Student: The target is a DUF7768 domain-containing protein from Actinomycetes: MKTRKPQWFEPDIQARLDATERARVVYICSPYSGDTRRNTHLASCYARHALEEGYTPIASHLLLPQFMDEETEREKALTQATILLSLCDEIWIFGHLTEGMVAEWKAALALGIEVRTFATFNTVAPDGHEIVGIQETTPPANGFVPCEGCEECQGGEAK

The starting design is a 65-residue minibinder: LRERVMDLLDRIEELWARLNEAREAGDDERAREIAREINRLKRELRSVAAELMEEQRRERGRRRR

Here is the predicted structure of the unmutated complex.
């Protein structure tokens, strides 16, 4: 007689539940302030990248503005973002650092959350949509250099 | 490595505060000097973070799949 665990759900639901045991949830850490419309679009590109790599992304910049006013509720928003981060297995840091991103990185270190960093390269296609190149940063043996010397980076090349 | 990354992040935050002070004072020469130091720290941070990521990858390979 073959013994099997009782099935509490339909098979397709059970398969989705089983996937949660192997899931890795990643927090998308990226700039928001300033050009918030562009930064929101970029955050969706970063989240898409994580999804295509087989991870489950959480992007606070795509979620919290749907129901919070970040200007009048800034401290609450920061708290919610930190709570979301605490639920993640990894923090993925995209682009050049901002004060908010440094705070999130420090929180991730305190929480013992695994950190990965990514360089970004942005171009505009002929039809006007923005194309985002993404490359995980690695030890310098391969020579990749993340965002450097751009006037938009804090402390970038002044020329 | 985690401690080194944290120290660099703390230093960058401190220098951002000093940069804001220099800008409010109109001290362009000091602001440029501080900005260059921030960039130097960001480059060091990138290198140290890459080492941390490699260490984390090795640990995950030994303990999880």

How does it sit?

Tutor: Its first helix lays Val5, Met6, Leu9 and Trp16 along the target's Leu97 to Leu109 stretch, while Asp10 and Glu13 form salt bridges with target Lys106. Its second helix covers target Trp105 and reaches the strand around Glu114 and the loop around Pro139. Every structure and binding outcome here is a prediction from modelled complexes, not a measurement.

Student: Take the binder's leucine 9 to glutamate and glutamate 13 to aspartate. Both touch target Val102 and Lys106, and Leu9 also meets Trp105. Where does this variant land relative to the parent sequence?

Tutor: Far below it in the prediction, with no reliable placement. Burying a charge probably costs dearly, though the shorter Asp13 may contribute.

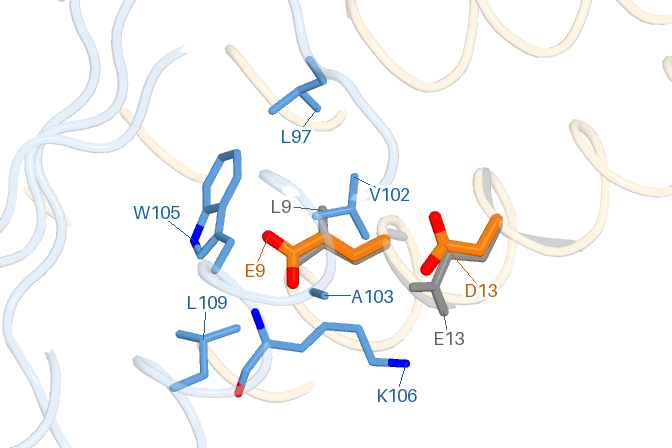
Leucine 9 to glutamate and glutamate 13 to aspartate, overlaid on the earlier pose near Val102, Trp105 and Lys106, with old side chains gray, new ones orange and target residues blue. Throughout, dashed lines are the polar contacts of just the one model drawn; the text follows the consensus of the predictions, so the two can differ.

Student: Does alanine 50 to glycine, against target Pro139, reduce binding?

Tutor: No, predicted binding holds. Glycine only grazes Pro139, so that methyl seems dispensable here. The parent sequence stays.

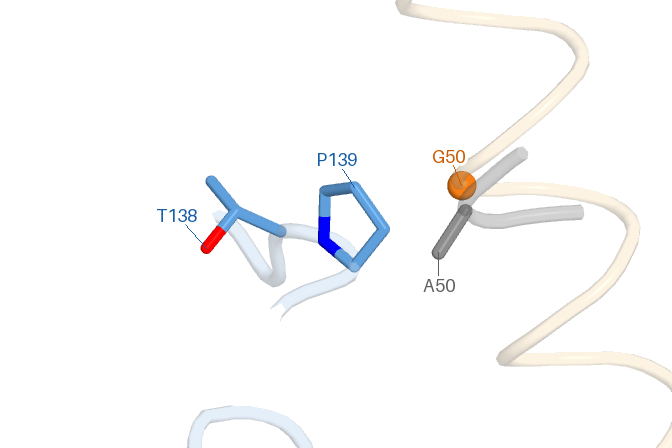
Alanine 50 to glycine beside target Thr138 and Pro139.

Student: Leu45 rests on target Trp105, and Arg60 pairs with target Glu114 near Arg24. Are leucine 45 to phenylalanine and arginine 60 to glutamine favourable or unfavourable?

Tutor: Strongly unfavourable, as modelled, and no dependable pose emerges. Crowding at Trp105 or the lost salt bridge could be responsible.

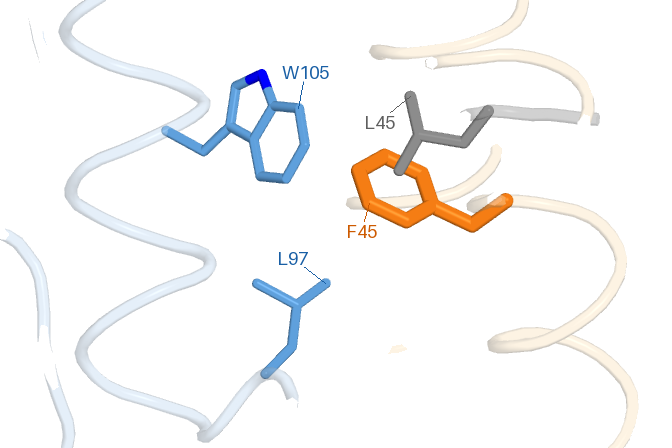
Leucine 45 to phenylalanine near target Leu97 and Trp105.

Student: Is arginine 46 to leucine, where it touches target Pro146, harmful or helpful?

Tutor: Neither; it is predicted to be roughly neutral and is not kept. Leucine meets target Phe144 instead, perhaps an even trade.

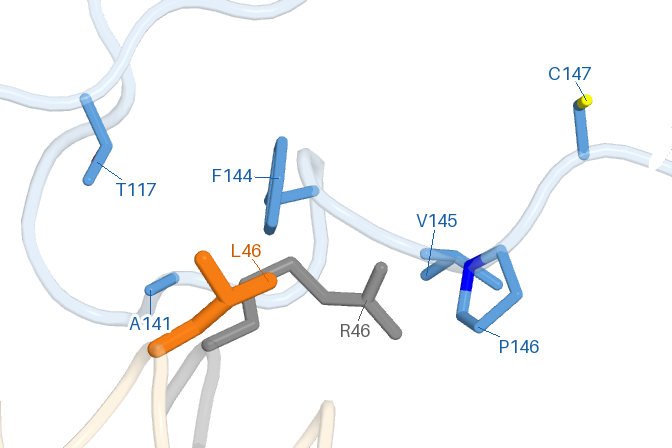
Arginine 46 to leucine near target Phe144 and Pro146.

Student: Could you help me understand how glutamate 13 to phenylalanine affects recognition? Glu13 touches target Val102 and pairs with Lys106.

Tutor: Predicted recognition suffers. The ring leans on target Glu99, which apparently does not repay the lost packing and salt bridge.

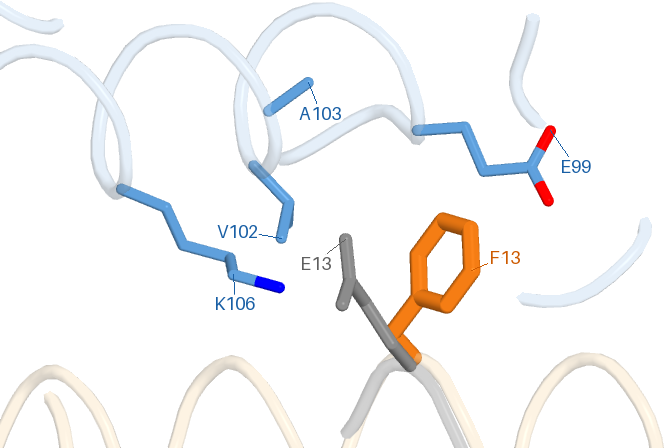
Glutamate 13 to phenylalanine near target Glu99, Val102 and Lys106.

Student: Now asparagine 39 to valine, leucine 45 to isoleucine, alanine 50 to valine and methionine 53 to aspartate. The originals respectively graze target Gln154, touch Trp105, touch Pro139, and lie across Arg116, Thr117 and Glu136. Where does this land?

Tutor: Far below the parent sequence, with no trustworthy predicted pose. Beta-branched residues suit helices poorly, and Asp53 might repel Glu136, but the causes are inseparable.

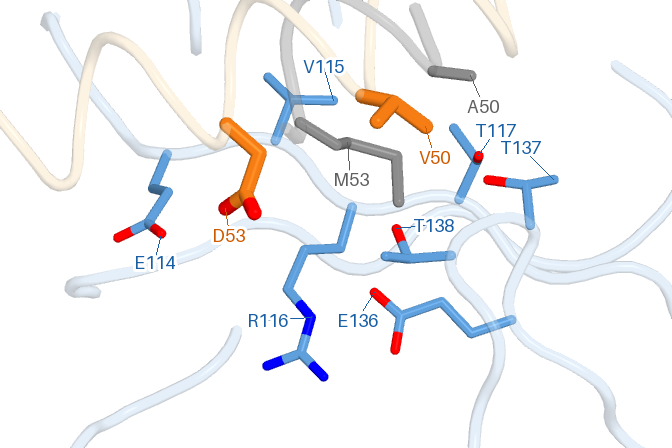
Methionine 53 to aspartate and alanine 50 to valine near target Arg116, Glu136 and Thr138.

Student: Does arginine 46 to alanine, again beside target Pro146, reduce binding?

Tutor: No, it increases predicted binding and becomes the parent sequence. Ala46 meets target Pro140 and Phe144, and binder Lys42 and Leu45 also reach Phe144. That loop may settle more snugly.

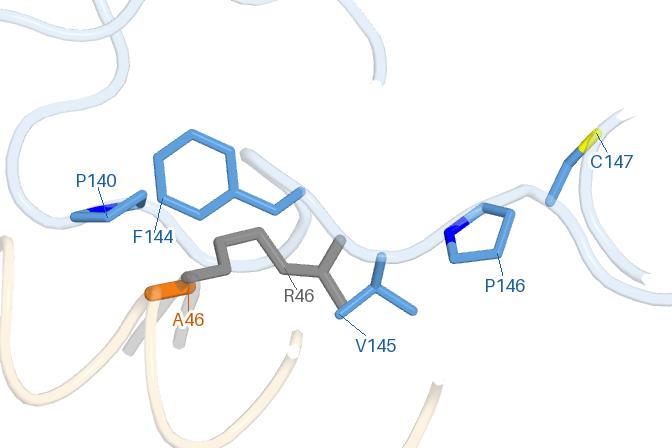
Alanine replacing arginine 46 near target Pro140 and Phe144.

Student: Are alanine 46 to glycine and alanine 49 to glycine favourable or unfavourable? Ala46 touches target Pro140 and Phe144, and Ala49 touches Trp105.

Tutor: Very unfavourable in the model. Gly46 hardly reaches its partners, Gly49 loses Trp105, and binder Leu45 loses Phe144. Two nearby glycines may also loosen the helix.

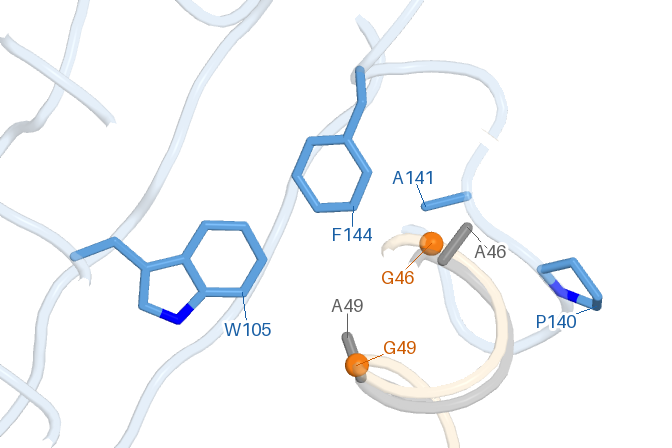
Alanine 46 to glycine and alanine 49 to glycine near target Trp105, Pro140 and Phe144.

Student: Are alanine 46 to phenylalanine, at that same spot, and arginine 62 to leucine, which has no lasting partner, harmful or helpful?

Tutor: Roughly neutral by prediction, so neither is kept. Phe46 finds target Trp105, Thr117 and Glu148, perhaps offsetting lost Phe144 contacts, while Leu62 stays free. Position 46 apparently need not be small.

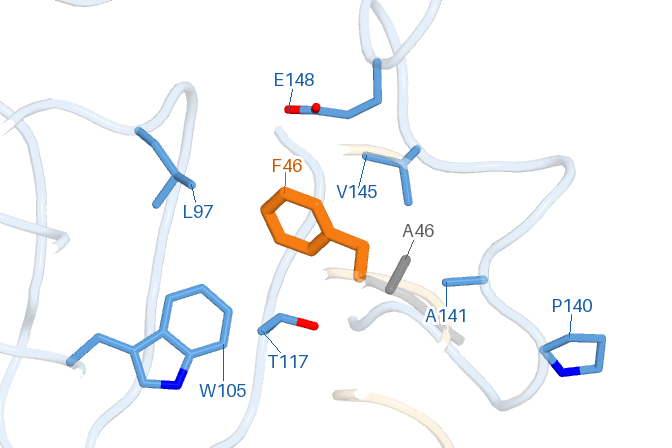
Alanine 46 to phenylalanine near target Trp105, Thr117 and Glu148.

Student: What do lysine 42 to serine and glutamate 51 to alanine do to recognition? Lys42 touches target Phe144, and Glu51 has no regular partner.

Tutor: Modelled recognition improves, and both enter the parent sequence. Ser42 nestles against target Gly143 to Val145, hydrogen bonding to the backbone of Phe144 and Val145. That plausibly helps, although Ala51, still without a partner, could contribute by favouring helix.

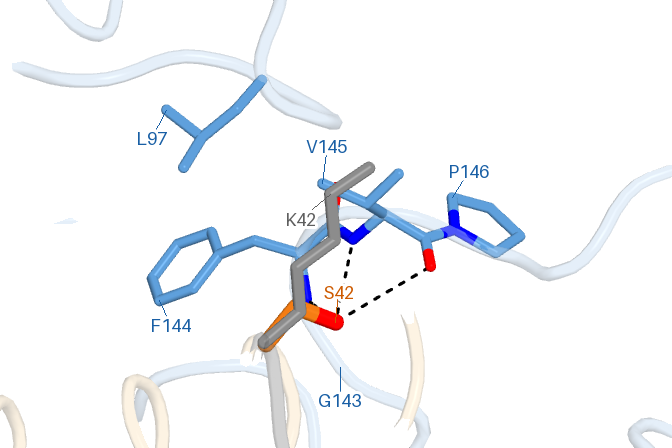
Lysine 42 to serine near target Gly143, Phe144 and Val145.

Student: Consider methionine 6 to alanine, arginine 36 to glutamine, arginine 43 to alanine and alanine 46 to proline. On the target, Met6 touches Lys106 and Leu109, Arg36 Cys150, Arg43 Asn142 and Gly143, and Ala46 Pro139 and Phe144. Where does this land?

Tutor: Far below the parent sequence, as computed. The binder shifts, Ala6 scarcely reaches Leu109, positions 36 and 43 lose contact, and Pro46 meets target Thr137. Proline probably distorts the helix, compounding the lost packing.

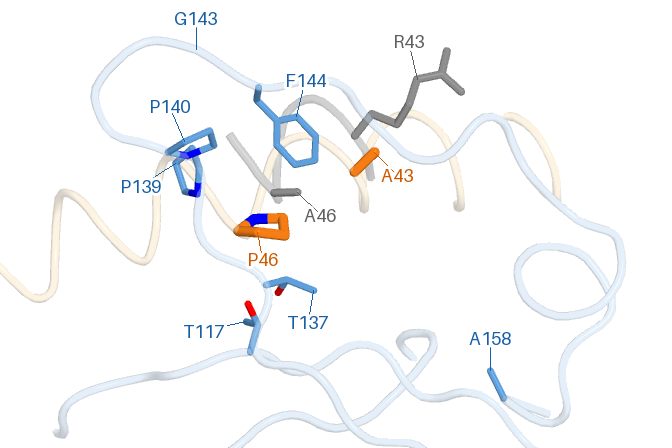
Alanine 46 to proline and arginine 43 to alanine near target Thr137, Pro139 and Gly143.

Student: Do valine 5 to glutamine, tryptophan 16 to phenylalanine, asparagine 39 to aspartate and methionine 53 to serine reduce binding? On the target, Val5 touches Trp105 and Leu109; Trp16 covers Leu97 to Glu99, Val102 and Val145; Asn39 touches Cys147 and hydrogen bonds to the Asn142 and Val145 backbone; Met53 touches Arg116 and Pro139.

Tutor: No, predicted binding rises, and all four join the parent sequence. The pose shifts. Gln5 hydrogen bonds to Trp105, Phe16 keeps its predecessor's partners except Val145, and Asp39 and Ser53 make only glancing contact. Binder Ser42 loses its backbone bonds, but Asn20 bonds to target Glu99 and Ala50 gains target Thr137 and Thr138. The new seating may explain the gain, with no single edit credited.

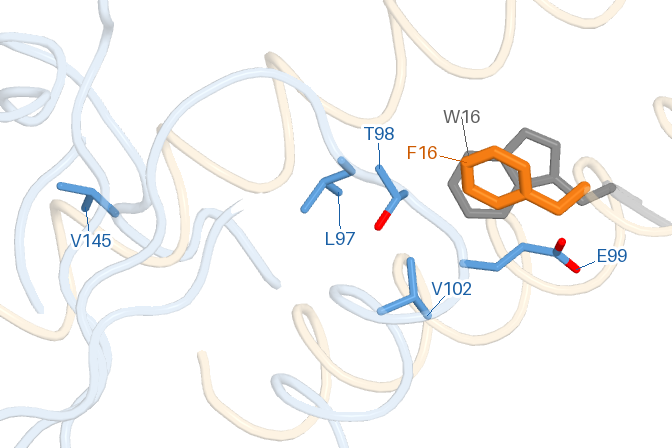
Tryptophan 16 to phenylalanine near target Leu97, Glu99 and Val102.

Student: Are alanine 50 to methionine and alanine 51 to proline favourable or unfavourable? Both touch target Pro139, and Ala50 also meets Thr137 and Thr138.

Tutor: Markedly unfavourable, by prediction. The binder moves, Met50 keeps only Pro139, and Pro51 skims target Glu114, Arg116 and Glu136. A proline kink is plausible, as is crowding by methionine.

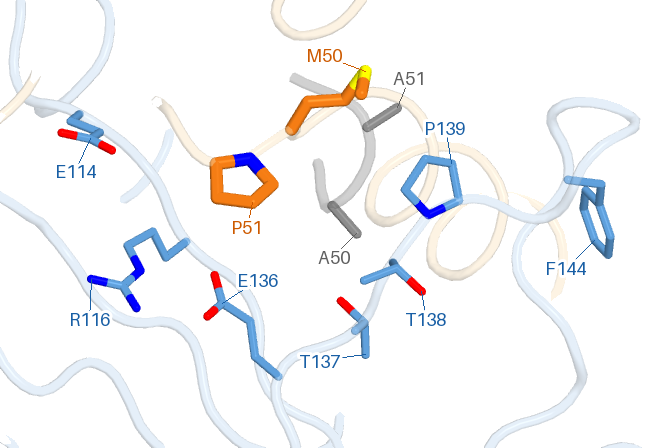
Alanine 50 to methionine and alanine 51 to proline near target Arg116 and Pro139.

Student: Are methionine 6 to phenylalanine, aspartate 10 to proline, isoleucine 12 to phenylalanine and phenylalanine 16 to tryptophan harmful or helpful? On the target, Met6 touches Leu109, Asp10 pairs with Lys106, Ile12 brushes Leu97 and Val102, and Phe16 covers Leu97 to Glu99 and Val102.

Tutor: Predicted to be very harmful, with no convincing placement. Pro10 is a likely suspect, removing a salt bridge and interrupting the helix, though added bulk may matter.

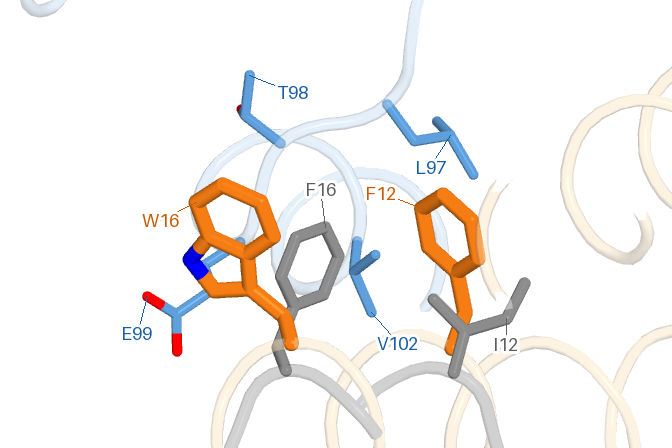
Phenylalanine 16 to tryptophan and isoleucine 12 to phenylalanine, overlaid on the earlier pose near target Leu97 and Val102.

Student: How does alanine 51 to tyrosine, against target Pro139, affect recognition?

Tutor: It looks essentially the same in the prediction, and alanine stays. Tyrosine also touches Pro139, suggesting spare room but little to gain.

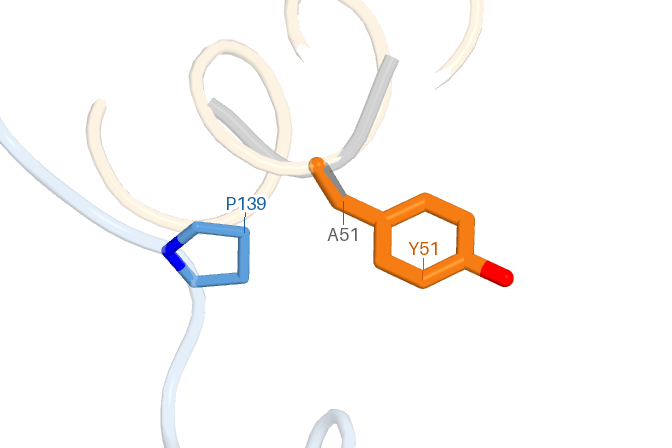
Alanine 51 to tyrosine beside target Pro139, with the old binder overlaid on the new pose.

Student: Take serine 42 to methionine, alanine 46 to tyrosine, valine 48 to leucine and alanine 50 to asparagine. On the target, Ser42 brushes Leu97, Ala46 brushes Thr117 and Thr137, Val48 has no settled partner, and Ala50 touches Thr137 to Pro139. Where does this land?

Tutor: Below the parent sequence, as modelled. Yet Met42 meets target His96 and Leu97, Tyr46 touches Trp105 and hydrogen bonds to the Gly95 backbone, and Asn50 bonds to Thr117 and Thr137. Binder Glu54 loses Pro139, but the contacts do not really explain the decline.

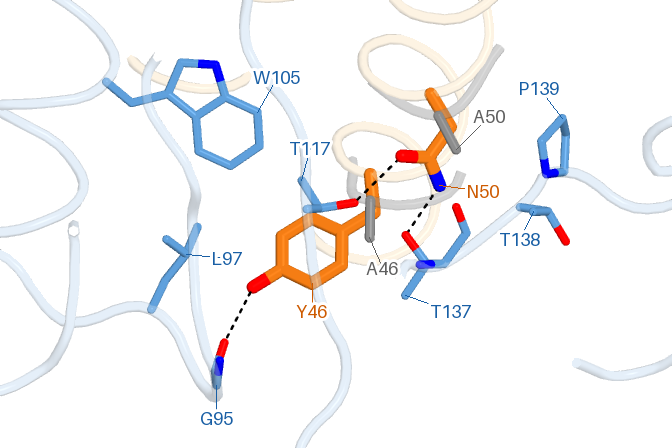
Alanine 50 to asparagine and alanine 46 to tyrosine near target Gly95, Thr117 and Thr137.

Student: Do leucine 45 to arginine and serine 53 to arginine reduce binding? Leu45 rests on target Trp105, and Ser53 skims Glu114 to Arg116 and Glu136.

Tutor: Yes, predicted binding falls sharply, leaving no credible pose. Arg45 may bury a charge, and Arg53 may crowd or repel Arg116.

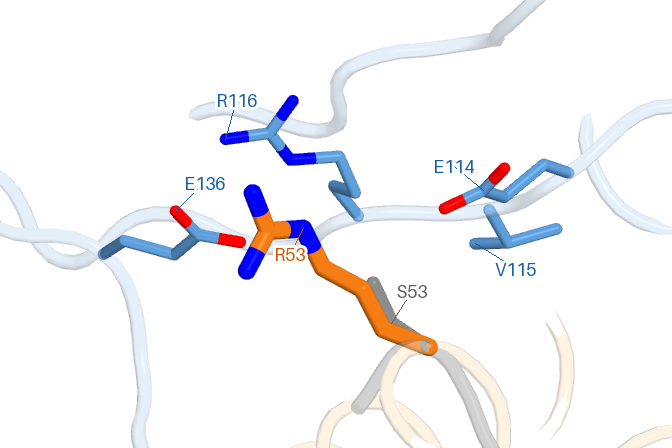
Serine 53 to arginine, overlaid on the earlier pose near target Glu114, Arg116 and Glu136.

Student: Which design is best overall?

Tutor: The one carrying Gln5, Phe16, Asp39, Ser42, Ala46, Ala51 and Ser53, predicted to be far better than the start, with a confidently modelled interface: LRERQMDLLDRIEELFARLNEAREAGDDERAREIAREIDRLSRELASVAAALSEEQRRERGRRRR

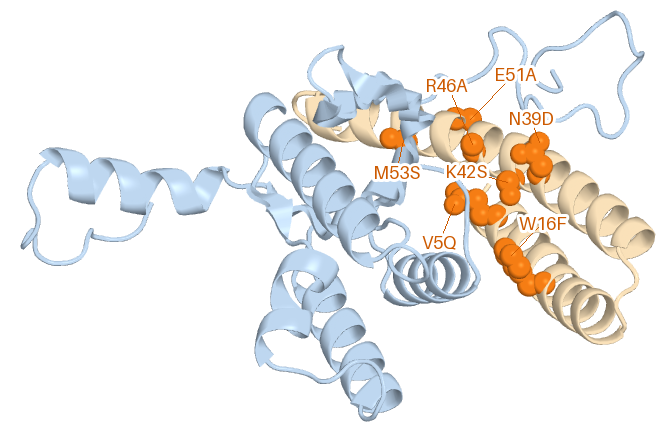
The final complex, with the target pale blue, the binder pale orange and side chains differing from the start as orange spheres.

Student: What does this target want from a binder?

Tutor: The predictions favour nonpolar cover for target Val102, Trp105 and Leu109 from binder Met6, Leu9, Leu45 and Ala49, plus an aromatic at 16 by target Leu97. Around that core they favour acids at 10 and 13 for target Lys106, Arg60 for Glu90 and Glu114, and hydrogen bonds from Gln5 to Trp105 and Asn20 to Glu99. Alanine suits 46 and 50, and 51 tolerates a ring.

They disfavour phenylalanine at 13 and, judging only from combined edits, helical prolines, paired glycines, charge at 9 and replacing Leu45. Extra contacts alone do not ensure better predicted binding.